Design review: a nanobody against the phosphocarrier protein HPr

The target is the bacterial phosphocarrier protein HPr, which relays phosphate during sugar uptake. The site poses a mixed chemical problem. One helix presents L20, R21, A24, E25 and R28; a second presents P52, F53, L56 and Q57; loops add R50, S51, Y90, P91 and A92. A binder therefore has to cover greasy patches around L20 and F53 while also answering several positive charges. Structures and outcomes here all come from computation; nothing has been measured at the bench.

The binder is a single-domain antibody, and both chains are numbered sequentially as shown, not by an antibody scheme. Each step mutates the template, meaning the best design so far.

Target sequence: MPQQRVVRSIIVADPQGLHLRQAAECARVAAQFQCQISLKYGDRQAEDCRSPFDILQLGAGYGAEIIIEAVGPDAEQAVREIADILTSSYPA
Starting binder: QVQLQESGGGLVQAGGSLRLSCAASGTTLSIEIMGWYRQAPGKERELVAGIDDDGNTGYADSVKSRFTISRDNAKNTVYLQMNSLKPEDTAVYYCAADIYVGYYRDYWGQGTQVTVSS

Backbone model:
Amino acid sequence: MPQQRVVRSIIVADPQGLHLRQAAECARVAAQFQCQISLKYGDRQAEDCRSPFDILQLGAGYGAEIIIEAVGPDAEQAVREIADILTSSYPA
Amino acid sequence: QVQLQESGGGLVQAGGSLRLSCAASGTTLSIEIMGWYRQAPGKERELVAGIDDDGNTGYADSVKSRFTISRDNAKNTVYLQMNSLKPEDTAVYYCAADIYVGYYRDYWGQGTQVTVSS
């Protein structure tokens, strides 16, 4: 199967930034895909989106630009789903 | 209601140790992930250590090998053992948890001061 590389930029929409809930949800969703998914915020990078702790250590706040990169056979769907989680704003 | 109760903070000399505790109370709620954050004056809040319901852990690079997070599921409590403390570890430490209450919601403790003197 040909590998795909998909890159997408998103803006963090939750006023409190990336929190435990979003990181845990990203990790759960990422585990369903066969591609490698990474996130970049400035000079920081989460090399494995299956680790919620790597995502949290980005320290991304409201309005932060995150670059999502996925490489693998299902990269397009993976990026779409991760982007949806990262741009969500959850009730308090 | 759900509450996170922190304990164990204080003043300690460099090279010393502290053990922080954080107990979740208020129901038999599902707790997926718990962790410790810290915030020093004028700096961003940062994740120090986290642990999920499977026992997987993560640590900030600045605390690896010195800090250990553990969890007692019977007590809904997370612990942070802090060894070889340095003055740069001085901060307010916050416990946080992602708890299911019909939907997932983040909860935070009030914070406990840790001060490491040289």

At the start, the binder's I33 packs on target L20, P52 and F53, E32 forms a salt bridge with R28, and D106 hydrogen-bonds to the backbone of R21.

1. The first step makes Y59->S/A96->V/Y103->V. In CDR2, the backbone of Y59 hydrogen-bonds to target Q57; in CDR3, A96 lightly contacts L20 and Y103 grazes P91 and A92. Looking at Y59->S/A96->V/Y103->V, the predicted binding verdict is neutral, and the template stays. V96 now packs on L20, while V103 finds no lasting partner. The bond at position 59 persists, presumably because it belongs to the backbone rather than the side chain.

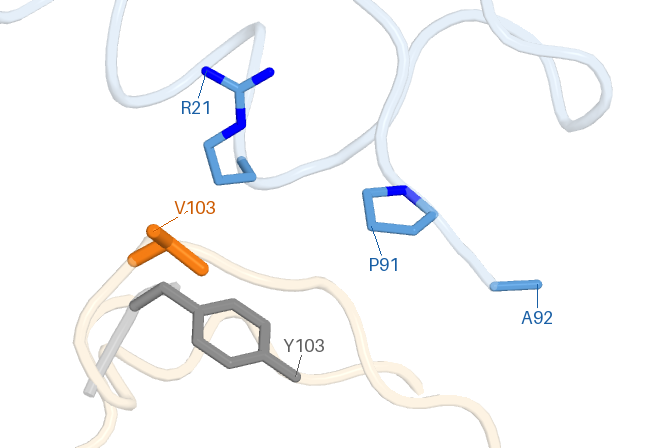
Close-up of Y103->V, with the old side chain in gray, the new one in orange and target residues R21, P91 and A92 in blue. The close-ups each come from a single predicted structure, whose polar contacts are dashed; the description keeps to bonds found in a majority of the models.

2. Next come I33->W/G50->M/D106->I. I33, in CDR1, packs on L20, P52 and F53; G50, in CDR2, grazes F53; the side chain of D106, in CDR3, hydrogen-bonds to the backbone of R21. Summary line: I33->W/G50->M/D106->I and predicted binding to the target. Direction: plainly downward, so the template stays. The model offers no reliable placement for the new side chains. One likely contributor is I106, which has neither the charge nor the hydrogen-bonding ability of D106.

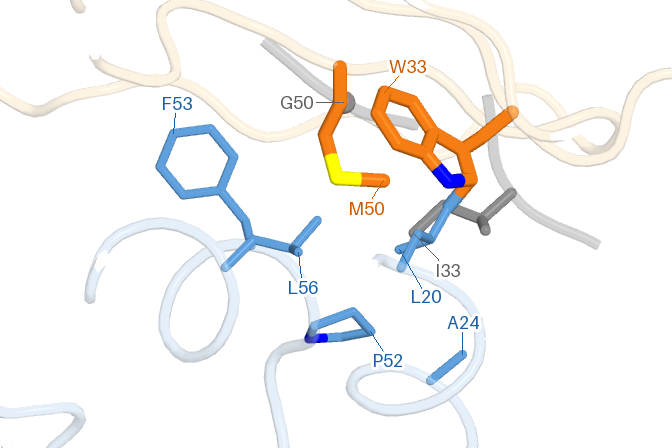
Close-up of I33->W and G50->M beside target residues L20, A24, P52, F53 and L56.

3. This step pairs I51->V/Y103->R. I51, in CDR2, lightly contacts F53, and Y103 does the same with P91 and A92. Entry I51->V/Y103->R — predicted effect: neutral for binding. The template is unchanged. V51 keeps the light contact with F53, R103 keeps only a slight one with A92, and D106 additionally packs on L20. Swapping I for V is a small change between apolar side chains, which probably helps explain the calm result.

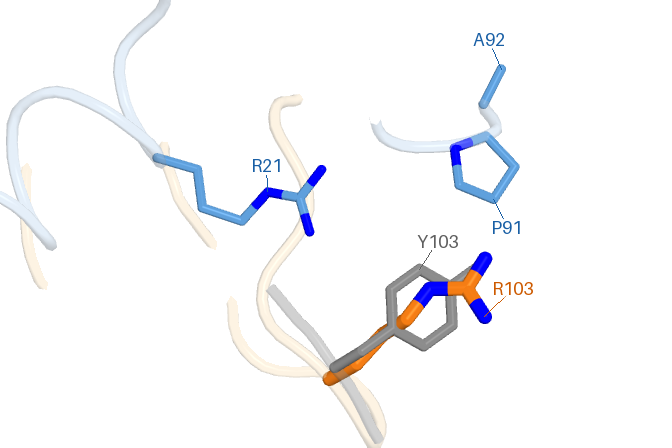
Close-up of Y103->R beside target residues R21, P91 and A92.

4. The mutations are S30->I/T57->A/D106->T. S30, in CDR1, has no steady target contact; T57, in CDR2, grazes F53; D106 holds its hydrogen bond to the backbone of R21. As a result of S30->I/T57->A/D106->T, predicted affinity toward the target is lost by a wide margin, and the template stays. The new interface cannot be read with confidence. T106 lacks the negative charge that D106 places near R21, a plausible part of the loss, though the three mutations are not separated.

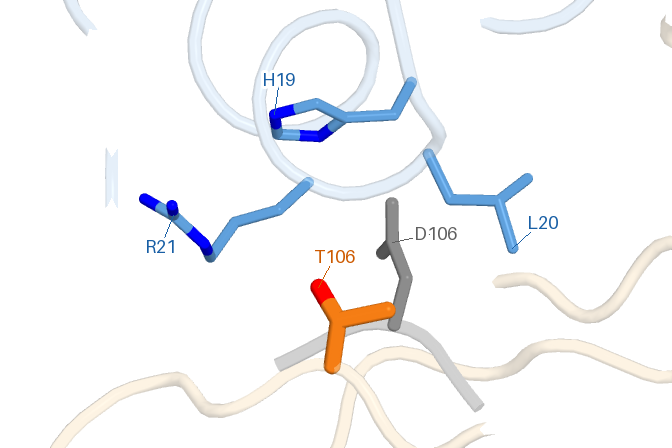
Close-up of D106->T beside target residues H19, L20 and R21.

5. Here I33->H/Y104->L are made together. I33 packs on L20, P52 and F53; Y104, in CDR3, packs on R21 and makes a backbone hydrogen bond to it. Predicted binding is examined for the I33->H/Y104->L variant, and the result is a large loss relative to the template, which stays. No trustworthy arrangement emerges for H33 or L104. H is more polar than I, which probably suits the greasy surroundings of position 33 less well.

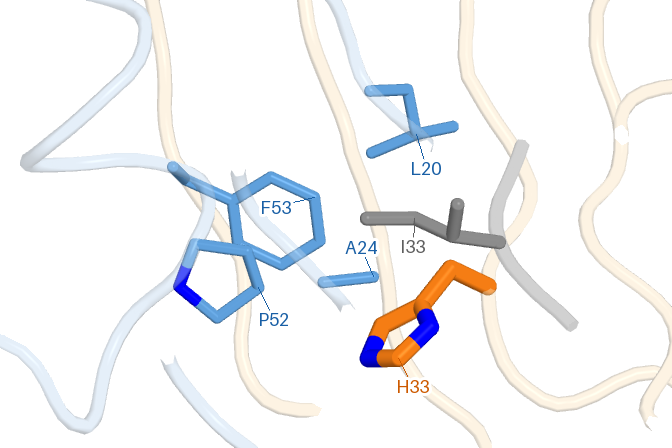
Close-up of I33->H beside target residues L20, A24, P52 and F53.

6. The same two positions change again, as I33->T/Y104->I, with the same starting contacts: I33 on L20, P52 and F53, and Y104 on R21. Looking at I33->T/Y104->I, the predicted binding verdict is strongly unfavorable, and the template stays. Again the modelled contacts are too uncertain to interpret. T33 is smaller and more polar than I33, so it likely covers the apolar patch less well, but Y104->I may share the blame.

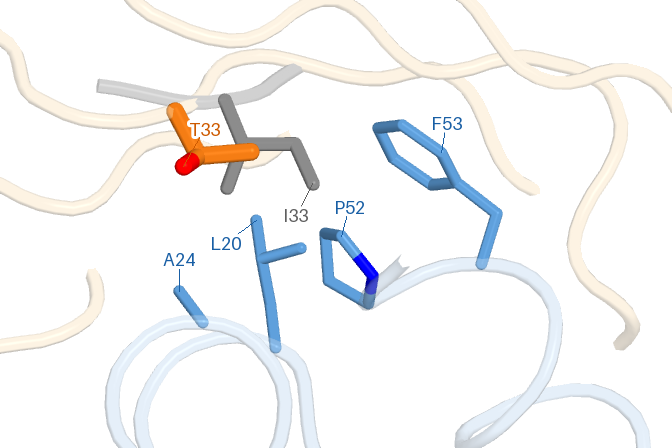
Close-up of I33->T beside target residues L20, A24, P52 and F53.

7. This step combines G58->V/D98->E/Y103->R. G58, in CDR2, grazes F53; D98, in CDR3, packs on R21; Y103 lightly contacts P91 and A92. Summary line: G58->V/D98->E/Y103->R and predicted binding to the target. Direction: downward, a plain loss that leaves the template in place. No dependable contacts are available for the variant. D98->E preserves the negative charge, so loss of charge cannot be the reason, and the cause stays open.

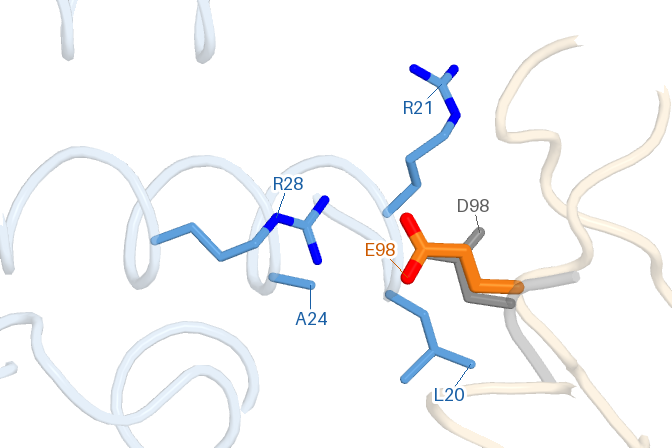
Close-up of D98->E beside target residues L20, R21, A24 and R28.

8. The pair is Y103->F/D106->G. Y103 makes slight contact with P91 and A92, while D106 hydrogen-bonds to the backbone of R21. Entry Y103->F/D106->G — predicted effect: plainly unfavorable for binding. The template stays. The variant's own contacts are unclear, but G106 has no side chain with which to replace the hydrogen bond of D106, which probably contributes.

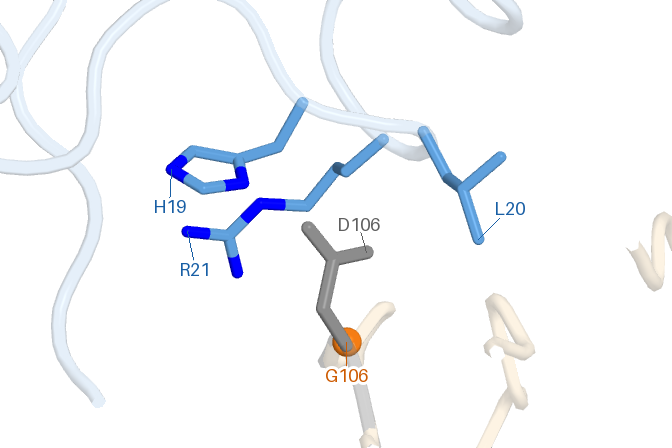
Close-up of D106->G beside target residues H19, L20 and R21, with the variant laid onto the earlier design's pose.

9. The mutations are I33->A/G50->P/D106->T. I33 packs on L20, P52 and F53, G50 grazes F53, and D106 bonds to the backbone of R21. As a result of I33->A/G50->P/D106->T, predicted affinity toward the target is lost, heavily, and the template stays. The model does not settle on contacts for the replacements. A33 is apolar but much smaller than I33, so it probably fills less of the patch; the other two mutations cloud the reading.

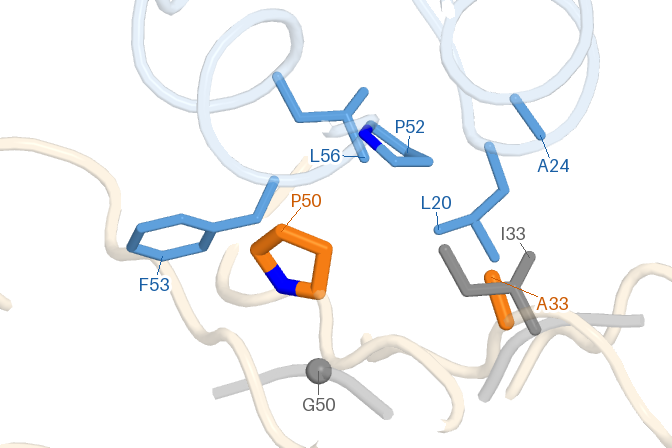
Close-up of I33->A and G50->P beside target residues L20, A24, P52, F53 and L56.

10. This step makes N56->L/D98->L/Y103->R. N56, in CDR2, grazes F53; D98 packs on R21; Y103 lightly contacts P91 and A92. Predicted binding is examined for the N56->L/D98->L/Y103->R variant, and the result is a large gain over the template. All three mutations are carried forward. L56 packs on S51 and F53, L98 on L20 and R21, and R103 packs on and hydrogen-bonds to Y90. D106 also gains L20, while Y104 loses its packing on R21. The two leucines likely help by placing more apolar surface against L20 and F53, but no single mutation is isolated.

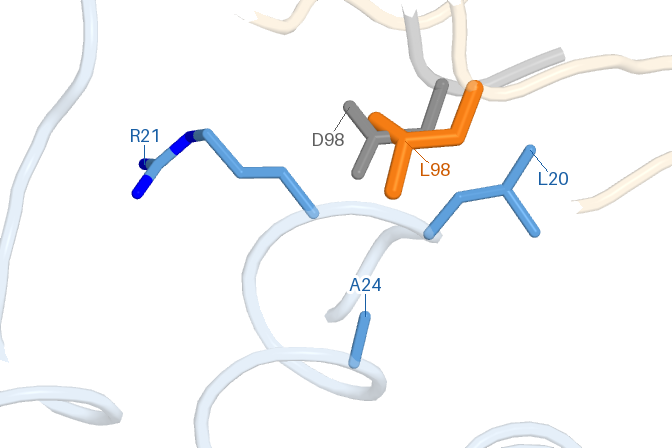
Close-up of D98->L beside target residues L20, R21 and A24.

11. On the new template, the mutations are I33->S/G58->D/D106->T. I33 now packs on P52 and F53, and G58 grazes F53. D106 packs on H19 and L20, and its side chain hydrogen-bonds to H19 and to the backbone of L20 and R21. Looking at I33->S/G58->D/D106->T, the predicted binding verdict is heavily unfavorable, and the template stays. The resulting interface is not resolved with any confidence. S33 is small and polar, a probable mismatch for P52 and F53.

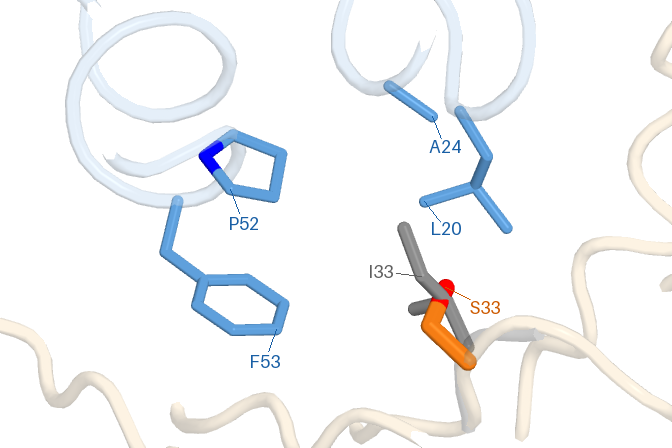
Close-up of I33->S beside target residues L20, A24, P52 and F53, with the variant laid onto the earlier design's pose.

12. This step makes E32->K/R103->G/D106->T. E32, in CDR1, forms a salt bridge with R28; R103 packs on and hydrogen-bonds to Y90; D106 bonds to H19 and to the backbone of L20 and R21. Summary line: E32->K/R103->G/D106->T and predicted binding to the target. Direction: steeply downward, and the template stays. K32 and G103 hold no steady contact, and T106 only brushes L20 and R21. Y104 regains R21, but L47 loses Q57. Reversing the charge at position 32 probably hurts, since K cannot pair with the positive R28.

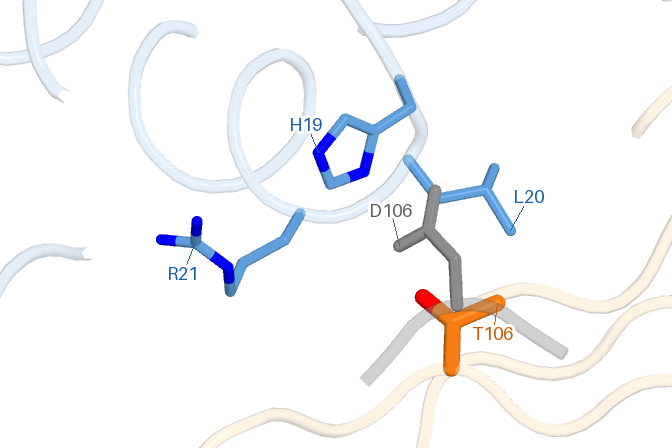
Close-up of D106->T beside target residues H19, L20 and R21.

13. The mutations are Y104->W/R105->N/D106->N. Y104 lightly contacts R21 and Y90, R105 grazes Y90, and D106 holds its bonds to H19, L20 and R21. Entry Y104->W/R105->N/D106->N — predicted effect: strongly unfavorable for binding. The template stays. The contacts of the new residues remain unknown. N is close to D in size but uncharged, so lost charge at position 106 is a plausible factor, not a proven one.

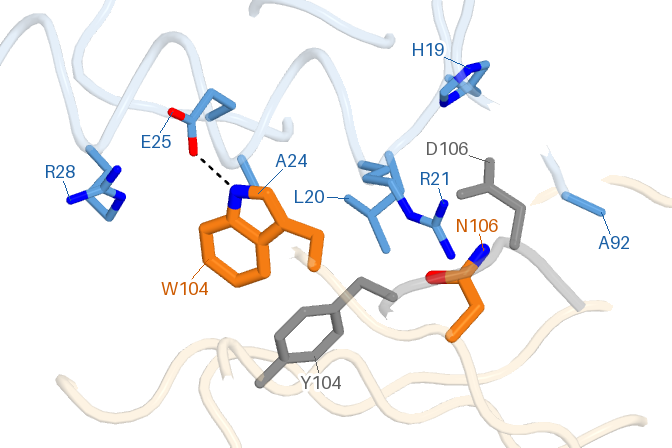
Close-up of Y104->W and D106->N beside target residues H19, L20, R21, A24, E25, R28 and A92.

14. Two CDR2 residues change: D52->L/Y59->D. D52 grazes F53, and the backbone of Y59 hydrogen-bonds to Q57. As a result of D52->L/Y59->D, predicted affinity toward the target is lost by a large margin, and the template stays. Yet L52 packs on F53 and D59 keeps the backbone bond; the only listed loss is the contact of L56 with S51. These contacts do not account for so large a drop.

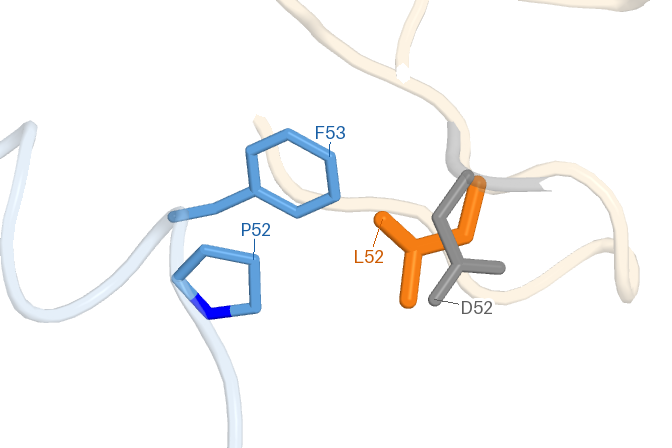
Close-up of D52->L beside target residues P52 and F53.

15. The CDR3 pair is A97->S/D106->G. A97 makes slight contact with L20, and D106 bonds to H19 and to the backbone of L20 and R21. Predicted binding is examined for the A97->S/D106->G variant, and the result is a large loss relative to the template, which stays. The binder shifts on the target. S97 has no steady contact and G106 merely grazes R21. Y100 gains R28 and Y104 gains A24 and E25, but I33 loses P52 and L47 loses F53 and Q57. Without a side chain, G106 cannot make the bonds of D106, a likely contributor.

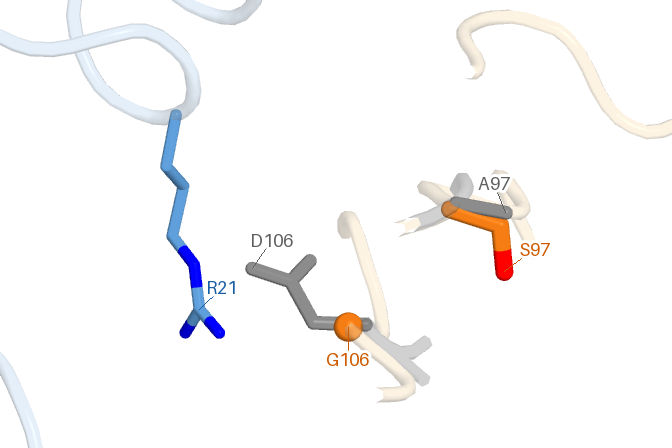
Close-up of D106->G and A97->S beside target residue R21, with the old binder laid onto the new pose.

16. This step joins D52->T/A96->F. D52 grazes F53, and A96 grazes L20. Looking at D52->T/A96->F, the predicted binding verdict is strongly favorable, and both mutations enter the template. T52 packs on F53 and F96 on L20. Y100 gains R28, R103 gains P91, and Y104 gains R21; in exchange, L98 loses R21 and D106 loses its bonds to H19 and the backbone of L20. The larger, apolar F96 probably covers L20 better than A96, though the share owed to D52->T is unknown.

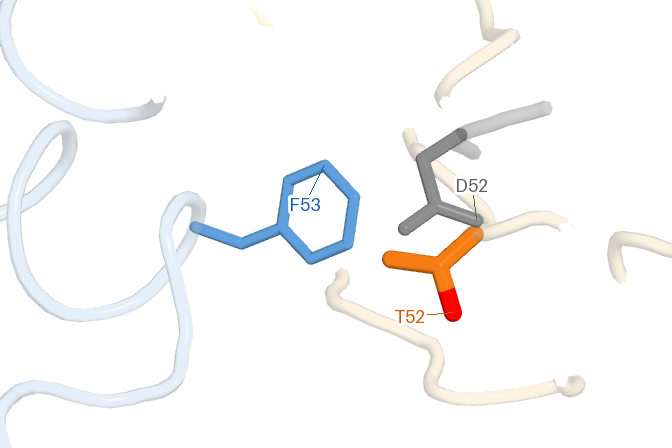
Close-up of D52->T beside target residue F53.

17. Three CDR3 mutations follow: F96->Y/L98->M/Y100->T. F96 and L98 pack on L20, and Y100 packs on R28. Summary line: F96->Y/L98->M/Y100->T and predicted binding to the target. Direction: far downward, and the template stays. Y96 still packs on L20, and M98 reaches L20, R21 and A24, but T100 has no steady contact. I33 gains L20, while E32 loses its salt bridge with R28, L47 loses Q57 and R103 loses Y90. T100 is probably too small to replace Y100 against R28.

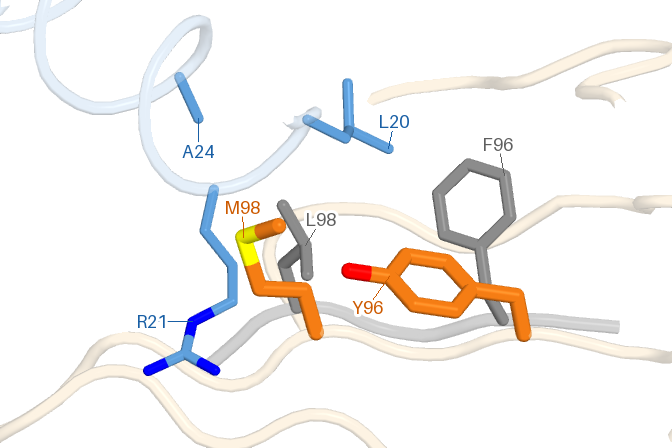
Close-up of L98->M and F96->Y beside target residues L20, R21 and A24.

18. The mutations are Y100->R/Y104->I. Y100 packs on R28; Y104 packs on R21, A24, E25 and R28 and makes a backbone hydrogen bond to Y90. Entry Y100->R/Y104->I — predicted effect: very unfavorable for binding. The template stays. R100 gains a salt bridge with E25 but sits close to R28, whose like charge probably offsets some of that benefit. I104 keeps only R21. Elsewhere, L47 loses L56 and Q57, and the binder's L56 loses F53.

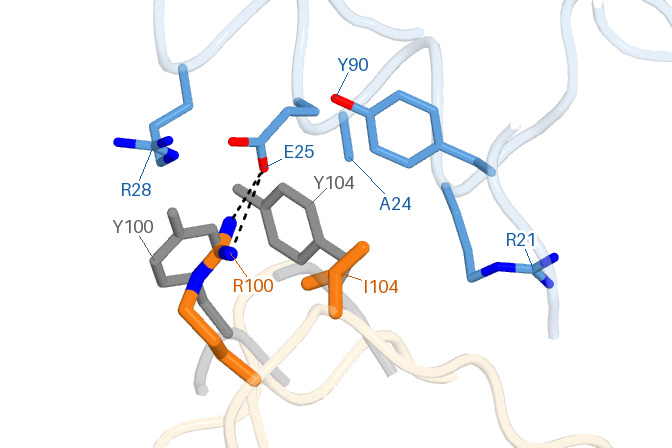
Close-up of Y104->I and Y100->R beside target residues R21, A24, E25, R28 and Y90.

19. This step makes Y100->K/R103->G. Y100 packs on R28. R103 packs on Y90 and P91 and its side chain hydrogen-bonds to the backbone of A92, despite lying near the like-charged R21. As a result of Y100->K/R103->G, predicted affinity toward the target is lost, and by a great deal; the template stays. K100 still packs on R28, and G103 has no steady contact. E32 loses its salt bridge, L47 loses Q57 and L56 loses F53. Like charges at K100 and R28 probably contribute, alongside the missing R103 side chain.

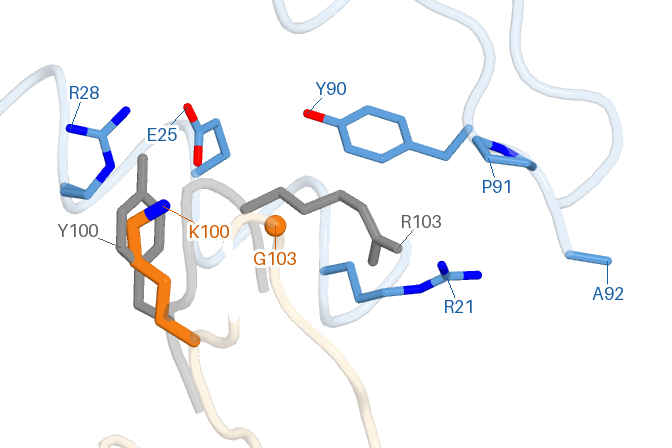
Close-up of R103->G and Y100->K beside target residues R21, E25, R28, Y90, P91 and A92.

The overall best is the template formed at step 16. It carries D52->T, N56->L, A96->F, D98->L and Y103->R, and its predicted binding is far better than that of the starting design.

Final binder: QVQLQESGGGLVQAGGSLRLSCAASGTTLSIEIMGWYRQAPGKERELVAGITDDGLTGYADSVKSRFTISRDNAKNTVYLQMNSLKPEDTAVYYCFALIYVGRYRDYWGQGTQVTVSS

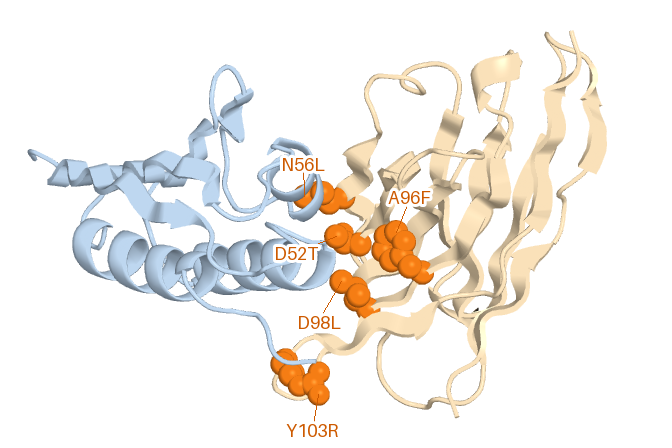
The whole final complex, with the target in pale blue, the binder in pale orange and the side chains that differ from the start shown as orange spheres.

What the predictions favor is a binder with an apolar core and well-placed charges around it. Against P52 and F53, position 33 favors I: W, H, T, A and S all accompany losses, though never alone. L56 adds apolar cover over F53. Against L20, F96 and L98 belong to the best design; V96 appears in a neutral variant, while Y96 and M98 appear together in a losing one despite keeping contact with L20.

Around the arginines, the predictions favor acids at positions 32 and 106. E32 pairs with R28, and D106 pairs with R21 in the final model. Every replacement tried at 106, whether I, T, G or N, comes with a loss, always beside other mutations. Y100 and Y104 also look worth keeping: T, R and K at 100, and L, I and W at 104, all sit in losing variants. Position 103 is more forgiving. R103 serves the best design by reaching Y90, P91 and A92, yet it also appears in a neutral and a losing variant, so its value seems to depend on its neighbors.

In CDR2, the bond from position 59 to Q57 comes from the backbone and survives both S and D, but D59 appears in a losing pair, so keeping that bond is not enough. T52 is part of the best design, whereas L52 fails alongside D59, and the contacts do not say why. The things to avoid are small or polar side chains at 33, added positive charge facing R28, and loss of the acid at 106. Mutations made singly at 33, 104 and 106 would do most to settle the remaining doubt.